# A minibinder at the surface of MutT

The target was the DNA mismatch repair protein MutT from Gammaproteobacteria.

Target sequence: MKPRACALILNESQQILLIHRIKNDREYWVFPGGGIEAGETAEQAVIREVKEETSLIAKSVALVFEQFNADRKESYFSVDIASGKVELGNGPEKLKQSRSNFYAPQWVDVAKLKAINLQPEAAAEKLQKLLPQGGLKVTKI

Starting minibinder: SREELRRLYREMLEEMKRDLRAVLEENREHGPDDDDPTPTEEELLKQFLPGFIRKYAERFAPVFAALSFEELMAIVRRLAAEIKREQ

The predicted pose of the binder on its target:
Amino acid sequence: MKPRACALILNESQQILLIHRIKNDREYWVFPGGGIEAGETAEQAVIREVKEETSLIAKSVALVFEQFNADRKESYFSVDIASGKVELGNGPEKLKQSRSNFYAPQWVDVAKLKAINLQPEAAAEKLQKLLPQGGLKVTKI
Amino acid sequence: SREELRRLYREMLEEMKRDLRAVLEENREHGPDDDDPTPTEEELLKQFLPGFIRKYAERFAPVFAALSFEELMAIVRRLAAEIKREQ
């Protein structure tokens, strides 16, 4: 299976940018990201996925942690944003957008992360432990 | 009334089991989306319940008002176990 590259985007208001998902009868939140395509590095993939899913243009990325989700490797990057306004981009997600397959980028207060269904739970737990340590770049948008 | 609440509860259980079965079968038959992580079974159930509540918000409002989220999750887990035993 393709490995995934995922973005940790923290702003000055202490909010993390997530993707609100509805898929058929399921509702959850995930980090921006997706599969690394042939010929891409993980860094290139996370930059592309951030643009596709949030319309934001990344300035820099830095690896923070890796893990496995089932048999699929995931790399999580701290992302600093150069420009853009948060909205669903012109990627495949926009073409799939419907009431039964919904994507919405959404700033979520870090204080509320435990109250939402953020998945994978293992990655959410790592983020929660990392935030007090100041391990993420704070982007100014 | 108590009788109406009991009837709505039973109807909710029927709809919940039907919808949950479809979600569990779809997850088994299809691999993960390239963009989405693969959920554990517990994660999948946690994804299911909020969507179910939203889908049936009007029809089963009295039942959802009478039960906490954790009580509804316990019901979802029990139904999931029943579905697995039938297979």
């Amino acid at each position: 299976m393709k490995p995934r590259a995922c973005a940790l985007i923290l702003n000055e208001s202490q909010q993390i940018l997530l993707i609100h998902r509805i898929k058929n009868d399921r509702e959850y939140w995930v980090f921006p990201g997706g599969g690394i395509e042939a010929g891409e590095t993980a860094e290139q993939a996370v930059i592309r996925e951030v643009k596709e899913e949030t319309s934001l243009i990344a300035k820099s990325v830095a690896l923070v942690f890796e893990q496995f989700n089932a048999d699929r490797k995931e790399s999580y990057f701290s992302v600093d944003i150069a420009s853009g306004k948060v909205e669903l981009g012109n990627g495949p997600e926009k073409l799939k957008q419907s009431r039964s397959n919904f994507y919405a980028p959404q700033w979520v207060d870090v204080a509320k992360l435990k109250a939402i269904n953020l998945q994978p739970e293992a990655a959410a737990e790592k983020l929660q432990k990392l935030l007090p340590q100041g391990g993420l770049k704070v982007t100014k948008i | 009334s108590r009788e109406e609440l009991r009837r709505l509860y039973r109807e909710m259980l029927e709809e919940m089991k039907r919808d949950l079965r479809a979600v569990l079968e779809e997850n088994r038959e299809h691999g993960p989306d390239d963009d989405d992580p693969t959920p554990t079974e517990e994660e999948l159930l946690k994804q299911f319940l909020p969507g179910f509540i939203r889908k049936y918000a009007e029809r089963f409002a009295p039942v959802f008002a009478a039960l906490s989220f954790e009580e509804l999750m316990a019901i979802v887990r029990r139904l999931a176990a029943e579905i697995k035993r039938e297979q």

All structures and outcomes described here were computed with a structural model, and remain predictions that no measurement has confirmed.

## The start of the second helix

The first mutant, E43L, was a far poorer predicted binder than the starting design and was set aside. In the binder's second helix, E43 had rested against the target's Q119 and E121 and made a hydrogen bond to the backbone of E121, despite the two glutamates' like charges. With leucine there, the model could not place the binder with confidence. Leucine has no polar tip to make that bond, which may have mattered more than relief from the repulsion.

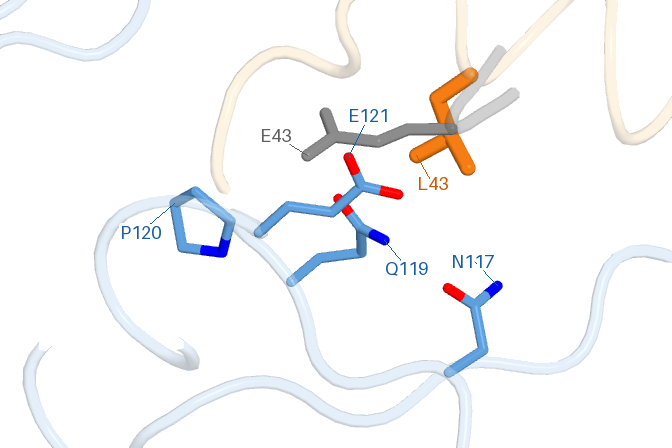
The E43L replacement beside the target's N117, Q119, P120 and E121, with the old side chain in gray, the new one in orange and target residues in blue. Throughout, dashed lines are the polar contacts of just the one model drawn; some don't hold up in repeat predictions, and the text doesn't count them.

## The acidic loop and its surroundings

N27F/D36E gave a far better predicted binder and became the best design so far. In the binder's first helix, N27 had made no lasting contact, and F27 only grazed the target's R26. In the loop between the helices, E36 preserved the aspartate's salt bridge with the target's R21 and its hydrogen bond and close contact with Y28. The longer side chain also lay against R21, and its backbone bonded to the target's R72. Meanwhile the binder's D35 gained a hydrogen bond to the backbone of the target's G35, while its D33 and D34 lost their salt bridges. This mutant alone could not show which replacement mattered.

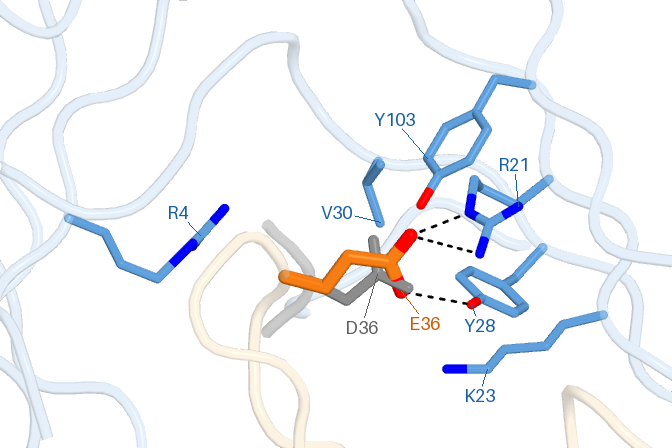
The D36E replacement among the target's R4, R21, K23, Y28, V30 and Y103.

Reversing one replacement, with E36D, left predicted binding about the same. The binder's D36 fitted less closely against the target's R21 and Y28 but retained the salt bridge and the hydrogen bonds to Y28 and R72. Either acid therefore seemed to serve, which pointed to N27F as the main source of the earlier gain, although its slight contact did not explain why. E36 was retained.

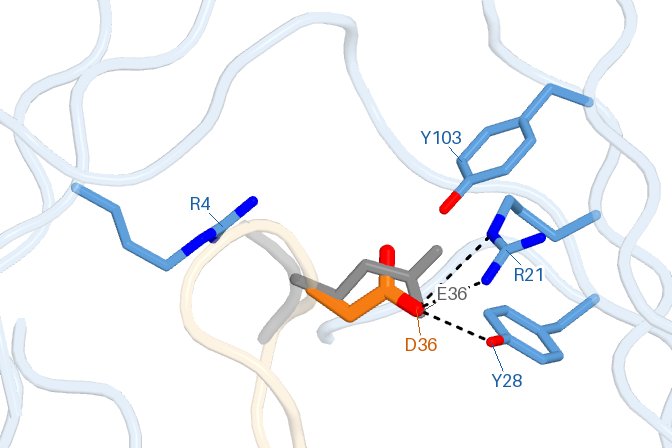
The E36D replacement near the target's R4, R21, Y28 and Y103.

The mutant D33N was neither a better nor a poorer predicted binder, and was not carried forward. This binder loop residue bonded to the target's R72 through its backbone, which asparagine did equally well. Nearby, the binder's D34 gained contact with the target's K2, and its P32 left the target's M1. The charge at position 33 appeared dispensable.

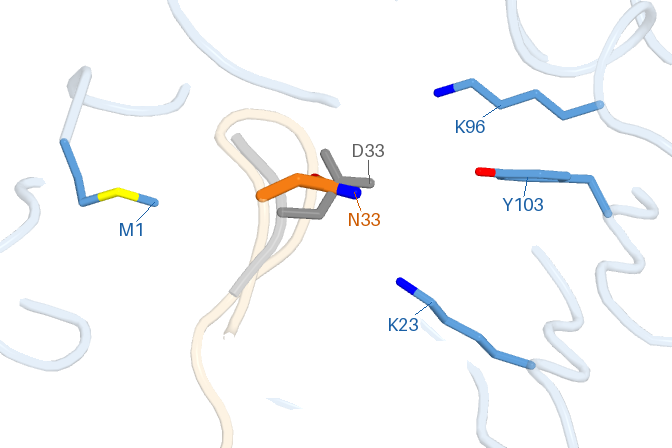
The D33N replacement with the target's M1, K23, K96 and Y103.

Q47D produced a far poorer predicted binder than the best design so far. From the binder's second helix, Q47 had lain against the target's R26, Y28 and Q119, made hydrogen bonds to R26 and Q119, and paired backbone to backbone with E27. Aspartate preserved much of this and even formed a salt bridge with R26. However, it no longer nestled against Q119, and the binder's E43 lost its backbone bond to that residue. The new charge pair apparently could not replace the reach of glutamine and its ability to both donate and accept hydrogen bonds.

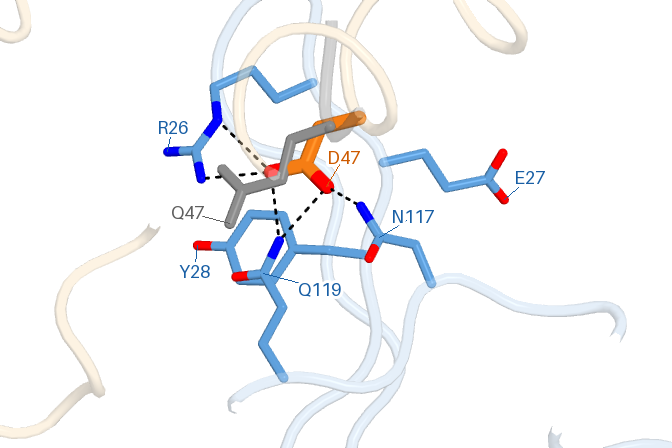
The Q47D replacement among the target's R26, E27, Y28, N117 and Q119.

Back in the loop, E36V was a much poorer predicted binder. Valine still touched the target's R21 and kept the backbone bond to R72, but the salt bridge with R21 and all contact with Y28 disappeared. The binder's D35 also lost its bond to the target's G35. A carboxylate can pair with an arginine while accepting a hydrogen bond from a tyrosine, and the loss of that combination probably caused the decline.

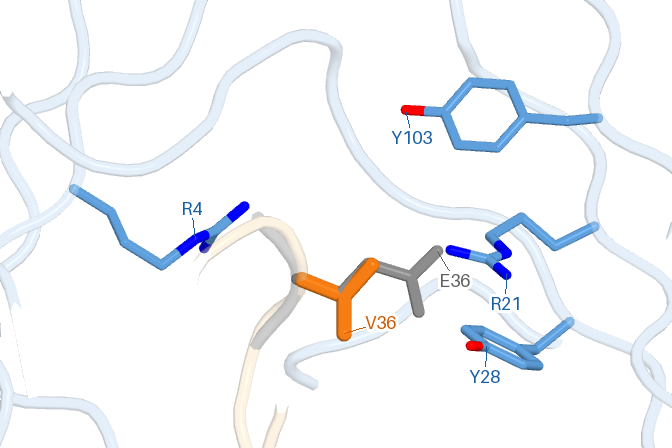
The E36V replacement near the target's R4, R21, Y28 and Y103.

The double mutant P32A/E36L was also a far poorer predicted binder. Alanine at binder position 32 touched the target's M1 as proline had, whereas L36 lost the target's R21 and Y28 and held only the backbone bond to R72. A cost from removing the rigid proline could not be excluded, but the result agreed with a need for an acid at position 36. The best design so far remained N27F/D36E.

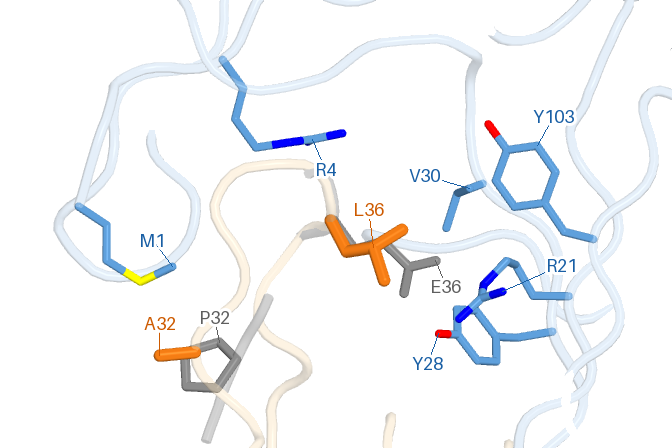
The P32A/E36L replacements with the target's M1, R4, R21, Y28, V30 and Y103.

## From the second helix to the loop

With R54K, predicted binding was essentially unchanged. Lysine at this position in the binder's second helix formed the same salt bridge with the target's E27 that arginine had. The two positive side chains seemed interchangeable, and arginine stayed.

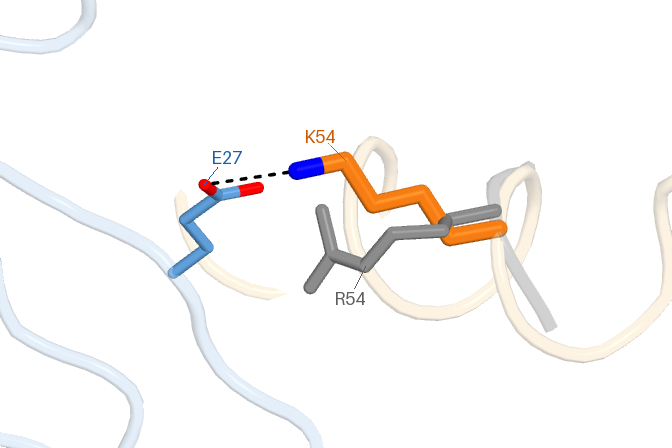
The R54K replacement opposite the target's E27.

P50H yielded a better predicted binder and joined N27F/D36E in the best design so far. The binder's P50 had only brushed the target's E27, while histidine settled against the target's N117. The binder's K46 lost its backbone hydrogen bond to N117 in the process. The gain may have come from the new contact, from removing a proline that interrupted the helix's backbone hydrogen bonding, or from both.

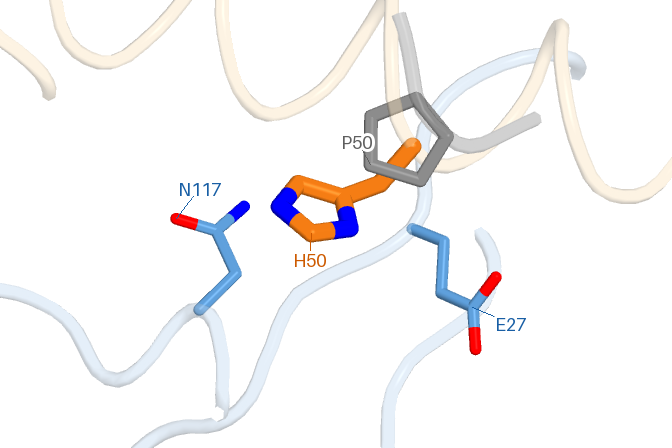
The P50H replacement near the target's E27 and N117.

D35S was an about equally good predicted binder and was not adopted. The binder's loop residue D35 had touched the target's G34, bonded to the backbone of G35, and used its own backbone to bond with R4. It had also sat near the target's acidic E37, E49 and E93. Serine made only faint contact with R4, G33 and G34, so lost bonds and relieved repulsion may have roughly cancelled.

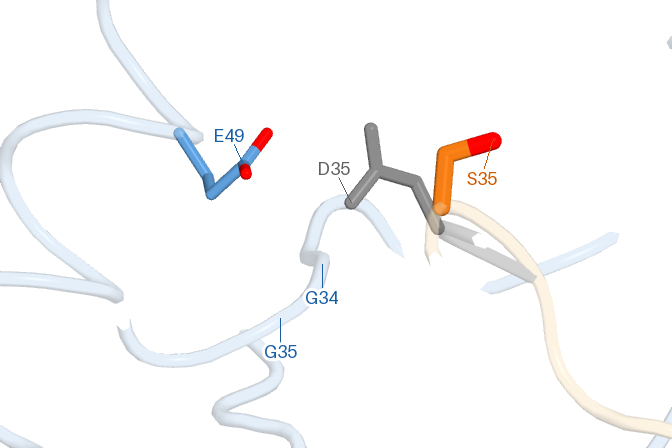
The D35S replacement beside the target's G34, G35 and E49.

## The helices facing target residues N24 to E27

The mutant F27W was a comparable predicted binder to the best design so far. The larger ring in the binder's first helix lay more fully against the target's R26, a pairing that often suits aromatic rings and arginine. In the loop, however, the binder's D35 lost its hydrogen bonds to the target's R4 and G35. The added contact brought no net benefit, and F27 was kept.

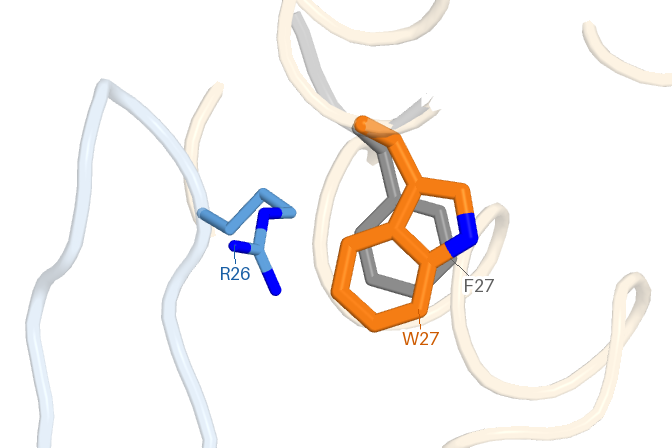
The F27W replacement next to the target's R26.

A poorer predicted binder resulted from H50L/K55N, both in the second helix. The binder's L50 met the target's N117 as histidine had, while N55 offered the target's D25 a hydrogen bond in place of lysine's salt bridge. Weaker charge pairing was a plausible cause, as was a nonpolar leucine against a polar amide. The two could not be separated, and neither replacement was kept.

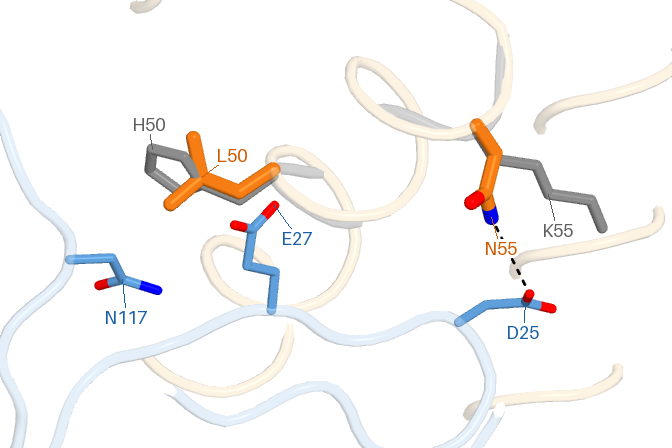
The H50L/K55N replacements with the target's D25, E27 and N117.

E26D/R54A made no appreciable difference to predicted binding and was left behind. In the binder's first helix, E26 had only skimmed the target's N24 and R26, and D26 skimmed N24 alone. Alanine at binder position 54 gave up both the salt bridge with the target's E27 and a contact with I22. Unless the other replacement compensated, that salt bridge contributed little, perhaps because water competes well for exposed charges.

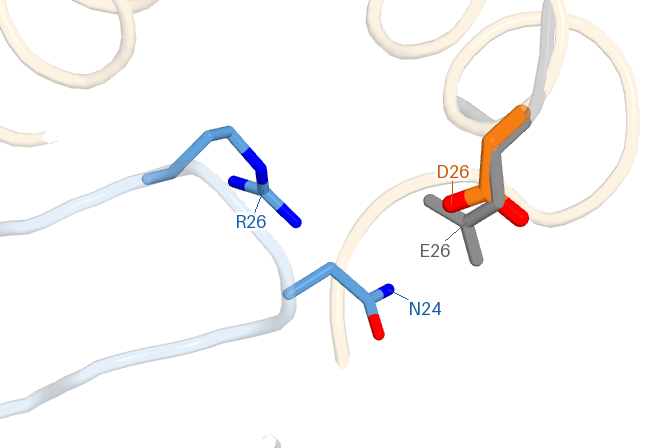
The E26D replacement near the target's N24 and R26.

V23S/F52V likewise was about as good a predicted binder, and the best design so far stood. In the binder's first helix, V23 had leaned on the target's R26, which serine scarcely reached. In the second helix, F52 and its replacement both made only glancing contact with the target's D25. The binder's K46 gained contact with the target's E121. Smaller side chains thus seemed tolerable at both positions.

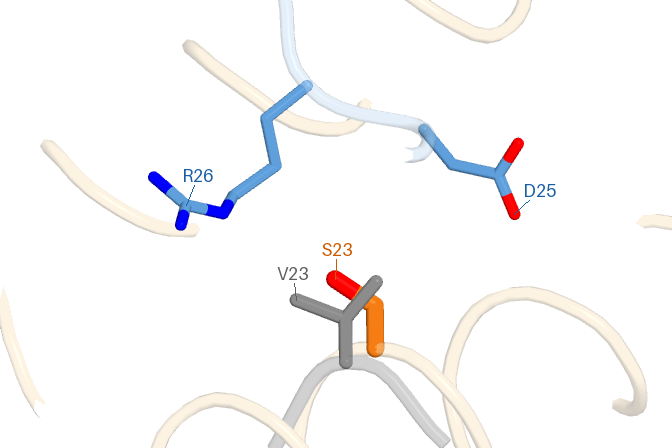
The V23S replacement beside the target's D25 and R26.

D19E/V23Y, both in the first helix, was a far poorer predicted binder and was discarded. The binder's D19 had been close to the like-charged D25 of the target, whereas E19 had no persistent partner. Y23 lay against the target's R26 as valine had, but the binder's L44 lost its own contact with that arginine. The bulky tyrosine may have disturbed the fit around R26, though a contribution from D19E could not be ruled out.

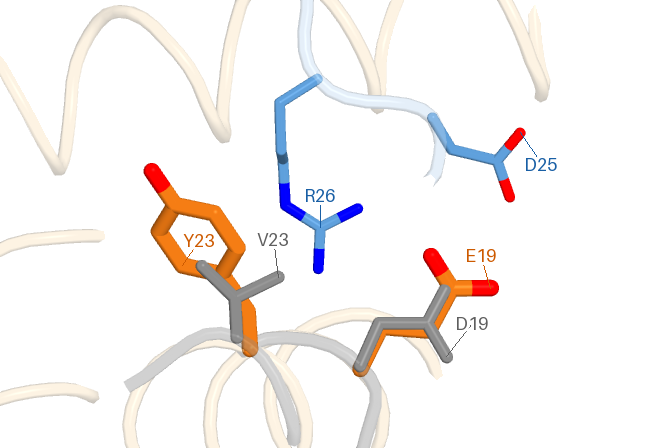
The D19E/V23Y replacements near the target's D25 and R26.

## The loop beside the target's R72

The loop mutant D34T/P39G was a much poorer predicted binder than the best design so far. The binder's T34 preserved the backbone bond to the target's R72, and position 39 merely traded a light touch on the target's Q119 for one on N69. These contacts did not explain the decline. Glycine in place of proline may have loosened the loop, or branched threonine may have altered its shape.

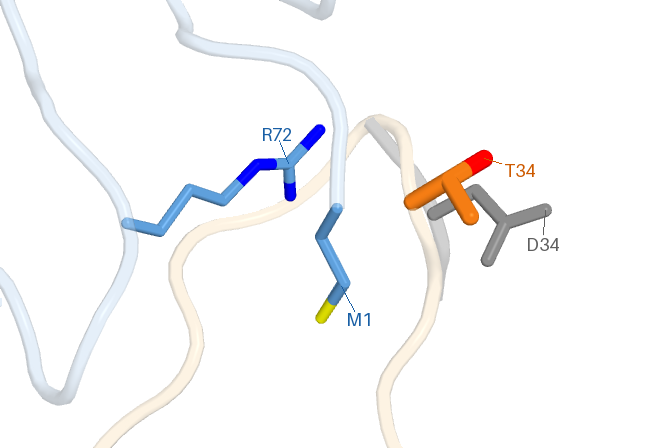
The D34T replacement with the target's M1 and R72.

## The interface as a whole

The best design overall carried N27F/D36E/P50H. It was a far better predicted binder than the starting design, and its interface was modelled with confidence.

Final minibinder: SREELRRLYREMLEEMKRDLRAVLEEFREHGPDDDEPTPTEEELLKQFLHGFIRKYAERFAPVFAALSFEELMAIVRRLAAEIKREQ

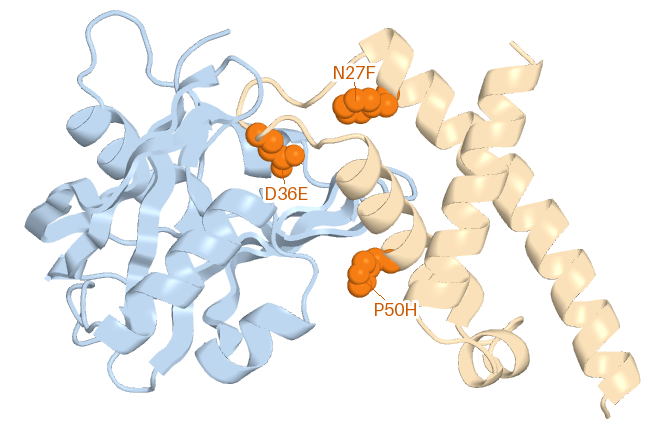
The whole final complex, with the target in pale blue, the binder in pale orange and the side chains that differ from the start as orange spheres.

The predictions favored an acid, either glutamate or aspartate, at binder position 36 to meet the target's R21 and Y28. Next to it, the binder's P37 lay against the target's R4, V30 and P120, although it was never varied. In the second helix, the predictions favored glutamate at 43, bonded to the backbone of the target's E121, and glutamine at 47, spanning the target's R26, Y28 and Q119. They also preferred histidine to proline at 50, beside the target's N117, and an aromatic ring at 27, near the target's R26. Lysine at 55, opposite the target's D25, seemed worth keeping, though it was changed only as part of a pair.

Binder positions 26, 33, 35, 52 and 54 tolerated the replacements tried. The changes to avoid, by these predictions, were nonpolar side chains at 36, leucine at 43 and the shorter, charged aspartate at 47. Paired replacements also suggested caution with a bulky residue at 23 and with altering the loop at 34 and 39.